Antibody Fv variants against a TetR/AcrR family regulator

The target was a TetR/AcrR family transcriptional regulator from Gammaproteobacteria.

Target sequence: MARRNDHSPEQLRALTLTTVTAFLEQQPAADLSLRQAAKLVGYSAGTLINLFGSYSYLLLALNGHTMDEMSGDLSAAMDQASTAKDKLRAMAEQYLAFAQQHPHRWRLVFEHRLAEGETLPDWQQQRIDRLLALVEECMLPLYPDASTTEIQLKIRTVWASVHGIVHLTLEDKLFATPAISGKALIDDLLTRYLPA

Starting Fv, numbered sequentially along the heavy (H:) and light (L:) chains: VH: QVQLVQSGAEVKKPGSSVKVSCKASGYGFTRYDISWVRQAPGQGLEYLGIIGPISGKTNYNEKFKGRVTITADKSTSTAYMELSSLRSEDTAVYYCARQYPFYGGGLNDIDVWGQGTMVTVSS VL: DVVMTQSPLSLPVTLGQPASISCRSSQSLLDDFGKNALYWFQQRPGQSPRRLIYEASNRDSGVPDRFSGSGSGTDFTLKISRVEAEDVGVYYCMQGIQLPLTFGQGTKLEIK

All structures and changes in binding were computed, and none was checked by experiment.

The first step, H:p.Pro101Glu in CDR-H3, came out far ahead of the starting design in the prediction. The proline had rested against target Arg130, whereas the glutamate made backbone hydrogen bonds with target Arg127 and Arg130, about a helical turn apart. Its neighbors shifted too. H:Tyr100 now lay against Arg130 and hydrogen-bonded to it, while H:Tyr103 gave up its own hydrogen bond to Arg130 and its packing against target Gln126 and Arg127, gaining a backbone hydrogen bond with target Asp68. Removing the proline ring probably freed the loop to settle differently, and an acidic side chain suited this basic patch. The variant became the parent, the design on which further substitutions were made.

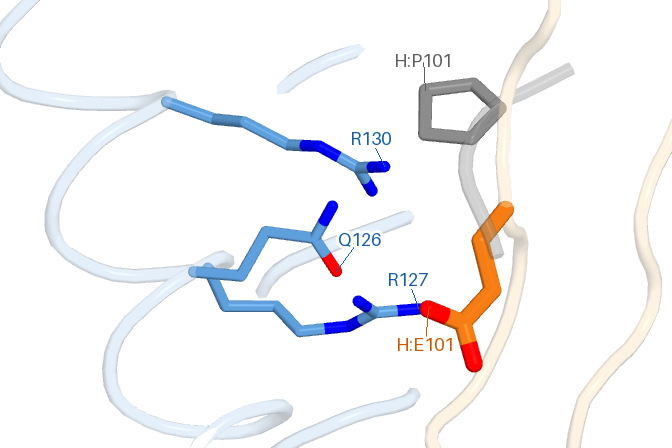
H:p.Pro101Glu, with the old side chain in gray, the new one in orange, and target Gln126, Arg127 and Arg130 in blue. Here and below, any dashes link polar atoms that lie close in one sampled model; the text follows the consensus of the predictions, so the two can differ.

With H:p.Gly52Asn in CDR-H2, the Fv was more likely to bind, by the model. Glycine had made no lasting contact, and asparagine only grazed target Gln126. On the other chain, L:Phe33 picked up packing against target Thr18. A small polar side chain may have fitted well beside the glutamine, but such modest changes did not clearly account for the gain. The substitution was carried forward.

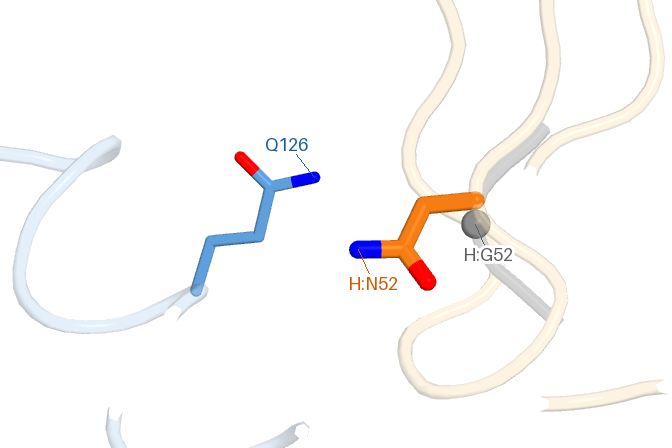
H:p.Gly52Asn beside target Gln126.

H:p.Phe102Tyr in CDR-H3 was predicted to be harmless, leaving the design about level with the parent. Phenylalanine had only brushed target Asp68 and Arg127, and tyrosine formed a backbone hydrogen bond with Arg127. Neither ring packed closely against the target, which may explain why the added hydroxyl mattered so little. The parent kept its phenylalanine.

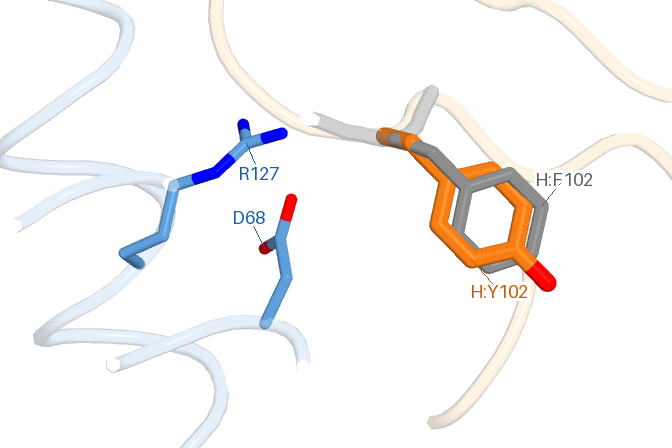
H:p.Phe102Tyr with target Asp68 and Arg127.

One residue along, H:p.Tyr103Arg underperformed the parent in silico by a wide margin. Tyrosine had lain against target His65 and made a backbone hydrogen bond with Asp68. Arginine kept neither contact and leaned on target Trp123 instead, while L:Phe33 lost its packing against target Thr18. The site beside His65 seemed to prefer an aromatic ring, and a positive charge was probably unwelcome so near target Arg127. The tyrosine stayed.

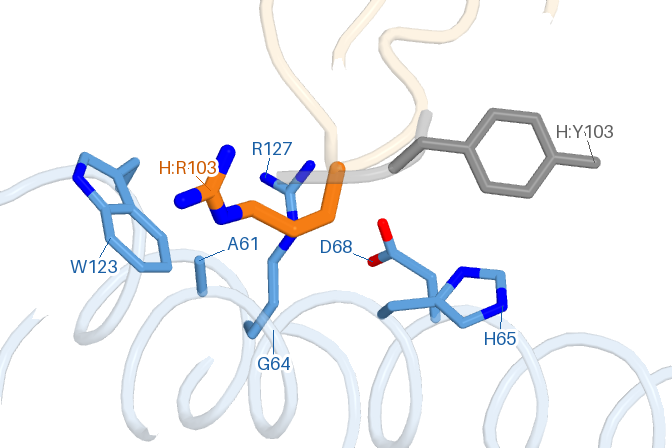
H:p.Tyr103Arg among target residues including His65, Asp68, Trp123 and Arg127.

H:p.Gly105Asp, also in CDR-H3, was predicted to be very harmful. Glycine had made glancing contact with target Arg127, but aspartate found no steady partner, despite its complementary charge. A salt bridge between H:Asp33 and target Arg130, present in the starting design, returned without rescuing the variant. The contacts did not explain so large a loss; the loop may have needed glycine's small size or backbone freedom. The substitution was dropped.

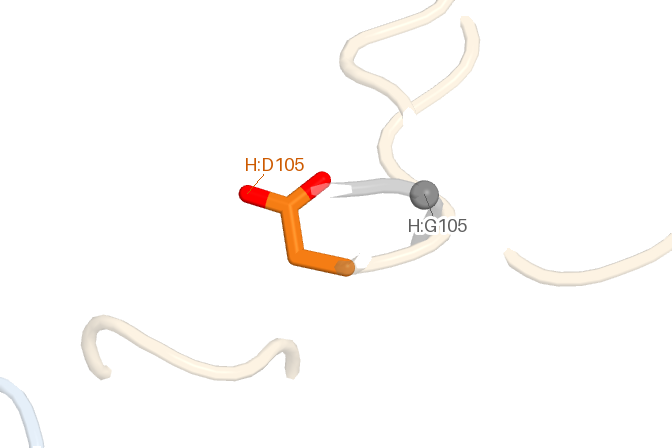
H:p.Gly105Asp, with no target residue near enough to be drawn.

The next step, H:p.Glu101Asp, came out far behind the parent in the prediction. Glutamate's backbone hydrogen bonds with target Arg127 and Arg130 disappeared, and aspartate held no stable contact of its own. H:Tyr100 also lost its hydrogen bond to Arg130, which again paired with H:Asp33. Since the two acids differ by only a methylene group, negative charge alone was evidently insufficient. Glutamate's reach, or the loop shape it allowed, appeared to matter, and it was retained.

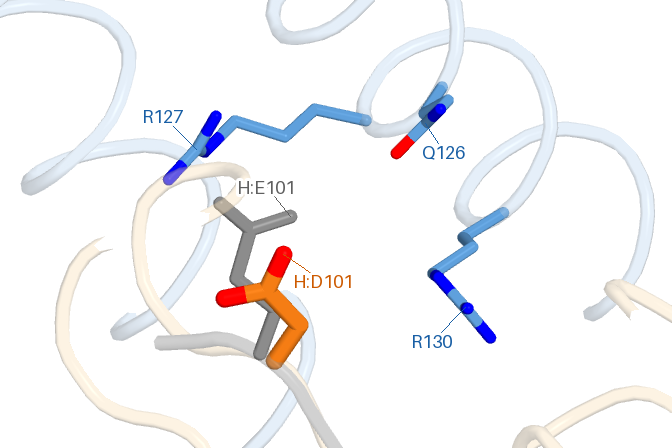
H:p.Glu101Asp with target Gln126, Arg127 and Arg130.

In CDR-H1, H:p.Arg31His made the Fv much less likely to bind, by the model. Arginine had formed salt bridges with target Asp79 and Glu137 while resting against Leu134. The histidine variant could not be placed reliably on the target, so its contacts could not be read. Histidine is shorter and mostly uncharged at neutral pH, and presumably could not link those acidic residues. The parent was unchanged.

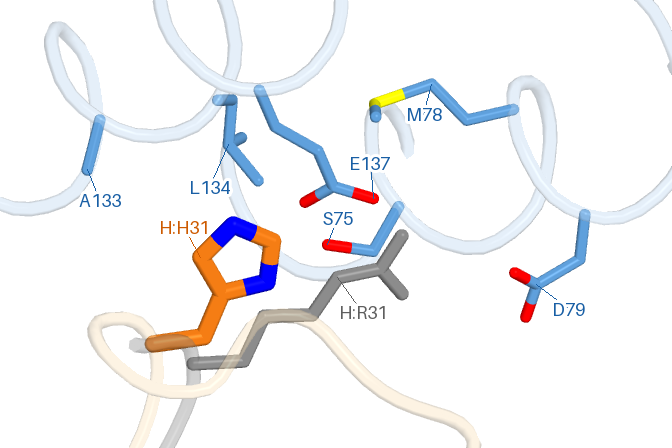
H:p.Arg31His with target Ser75, Met78, Asp79, Ala133, Leu134 and Glu137.

L:p.Asp31Gly in CDR-L1 outperformed the parent in silico. Aspartate had skimmed target Glu10 and Ala14, and glycine kept only the faint contact with Ala14. Across the interface, H:Glu101 gained a salt bridge with target Arg130. Removing a carboxylate near Glu10 may have relieved repulsion between like charges, or glycine may have let the loop sit more comfortably. This variant became the parent.

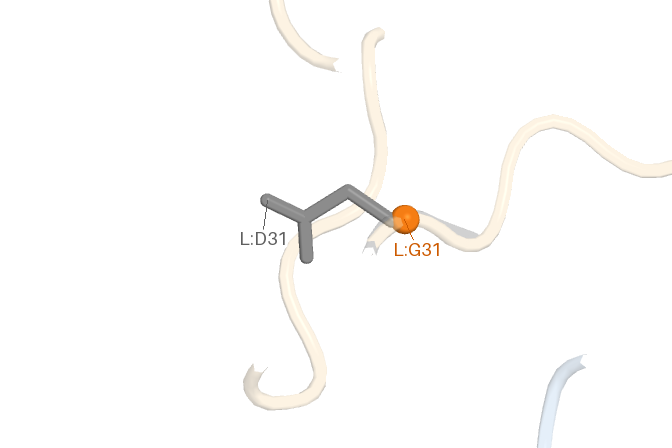
L:p.Asp31Gly, with no target residue within drawing distance.

In the same loop, L:p.Phe33Glu fell far behind in the prediction. The phenyl ring had nestled against target Leu17 and His65. Glutamate still lay against His65 and hydrogen-bonded to it, but no longer engaged Leu17. Elsewhere, H:Phe102 gained a backbone hydrogen bond with target Arg127, H:Tyr103 met target Gly64, and H:Glu101 lost its salt bridge with target Arg130. The added contacts apparently could not pay for putting a charge where a hydrophobic ring had covered a leucine. Phenylalanine was kept.

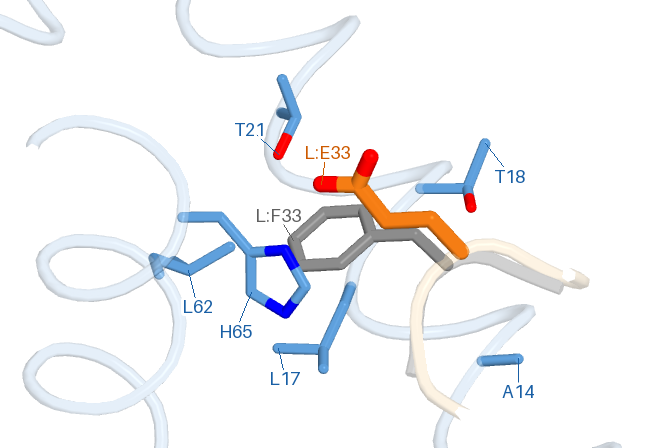
L:p.Phe33Glu with target Ala14, Leu17, Thr18, Thr21, Leu62 and His65.

Back in CDR-H3, H:p.Tyr100Trp was predicted to be harmful. Tyrosine had combined packing against target Arg130 with a hydrogen bond to it. Tryptophan spread over target Gln126, Arg127 and Arg130 but lacked that bond. Next to it, H:Glu101 lost its salt bridges with Arg127 and Arg130 and its backbone hydrogen bond with Arg130. The bulkier ring probably disturbed the polar network around Arg130 more than its broader packing could offset, and it was not adopted.

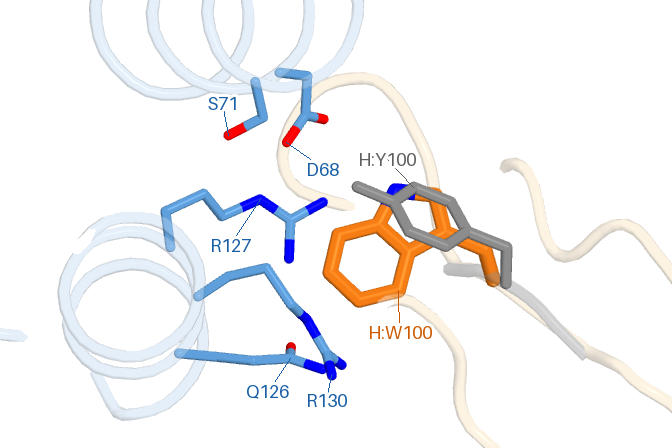
H:p.Tyr100Trp with target Asp68, Ser71, Gln126, Arg127 and Arg130.

H:p.Arg31Ile in CDR-H1 greatly underperformed the parent in silico. Isoleucine sat against target Arg130, giving up arginine's salt bridges with target Asp79 and Glu137 and its contact with Leu134. New hydrogen bonds joined H:Asp33 to target Gln126 and H:Tyr100 to target Asp68, but H:Glu101 lost its salt bridges and its backbone hydrogen bond with Arg130. Together with the histidine result, this suggested that the position needed a long, positively charged side chain. Arginine remained.

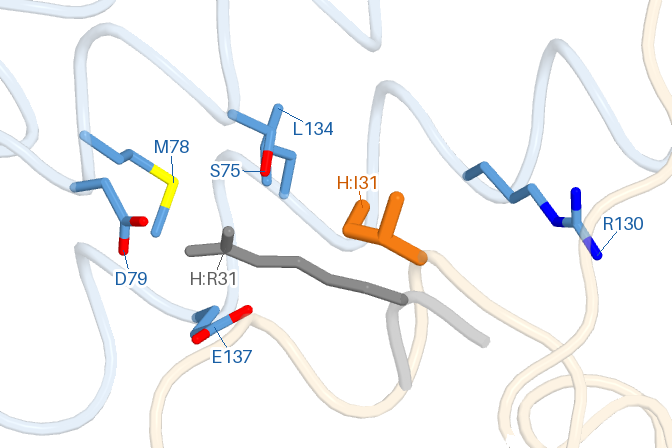
H:p.Arg31Ile with target Ser75, Met78, Asp79, Arg130, Leu134 and Glu137.

After L:p.Leu30Tyr in CDR-L1, the Fv was about as likely to bind as the parent, by the model. Leucine and tyrosine each lay against target Glu10 and Gln11, and no other contacts changed. This polar stretch of helix seemed to accept either an aliphatic or an aromatic neighbor. The parent kept leucine.

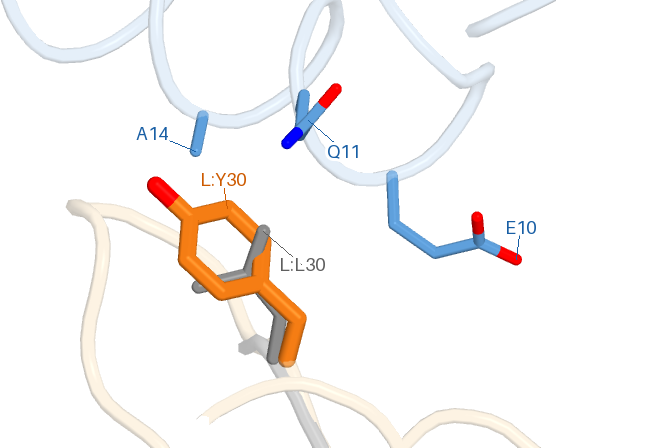
L:p.Leu30Tyr beside target Glu10, Gln11 and Ala14.

H:p.Gly104Ala in CDR-H3 came out roughly even in the prediction. Glycine had only lightly touched target Trp123 and Arg127, whereas alanine packed against Trp123. The salt bridge between H:Glu101 and target Arg130 was lost. There was apparently room for a methyl group here, but it brought no net benefit and was not carried forward.

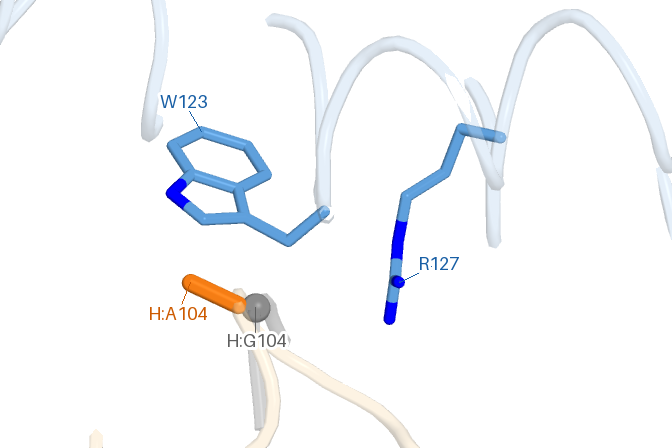
H:p.Gly104Ala with target Trp123 and Arg127.

H:p.Tyr103Phe, in the same loop, was predicted to be neither helpful nor harmful. Phenylalanine preserved the packing against target His65 and the backbone hydrogen bond with Asp68, implying that the ring mattered here and the hydroxyl was dispensable. H:Glu101 lost its salt bridges with target Arg127 and Arg130 at no evident cost, which cautioned against explaining other steps by those bridges alone. The parent stayed as it was.

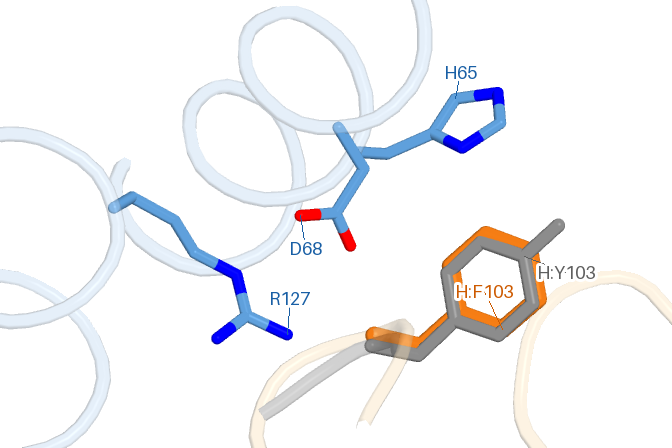
H:p.Tyr103Phe with target His65, Asp68 and Arg127.

The best design of the series was H:p.Gly52Asn + H:p.Pro101Glu + L:p.Asp31Gly. It came out far ahead of the starting Fv in the prediction, and its interface was modelled with confidence.

Final sequence: VH: QVQLVQSGAEVKKPGSSVKVSCKASGYGFTRYDISWVRQAPGQGLEYLGIINPISGKTNYNEKFKGRVTITADKSTSTAYMELSSLRSEDTAVYYCARQYEFYGGGLNDIDVWGQGTMVTVSS VL: DVVMTQSPLSLPVTLGQPASISCRSSQSLLGDFGKNALYWFQQRPGQSPRRLIYEASNRDSGVPDRFSGSGSGTDFTLKISRVEAEDVGVYYCMQGIQLPLTFGQGTKLEIK

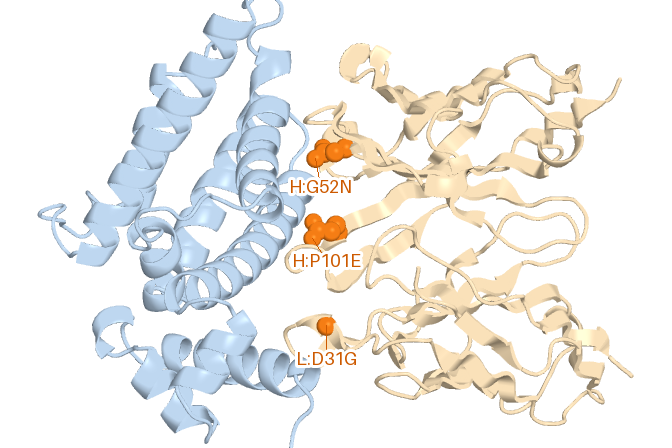
The whole final complex, with the target in pale blue, the binder in pale orange, and the side chains that differ from the start as orange spheres.

Overall, the predictions favored a binder that matched the charged patches on the target's helices and set aromatic rings beside His65. On the heavy chain, this meant the length and positive charge of H:Arg31 between target Asp79 and Glu137, glutamate at H:101 facing target Arg127 and Arg130, tyrosine at H:100 hydrogen-bonding to Arg130, and tyrosine or phenylalanine at H:103. On the light chain, it meant the hydrophobic ring of L:Phe33 over target Leu17 and His65. Asparagine at H:52 and glycine at L:31 were also preferred, although they made little contact. The final interface further included H:Ile54 against target Asp129, Arg130 and Ala133, L:Ser28 against target Glu10, and salt bridges from H:Lys57 to target Asp122 and from L:Asp32 to target Arg13, but these positions were never varied.

The model tolerated tyrosine at H:102 or L:30 and alanine at H:104 without rewarding them. It disfavored histidine or isoleucine at H:31, tryptophan at H:100, proline or aspartate at H:101, and the charged replacements tried at H:103, H:105 and L:33. Even near the target's arginines, an added acid was predicted to help only when its position and length both suited the site.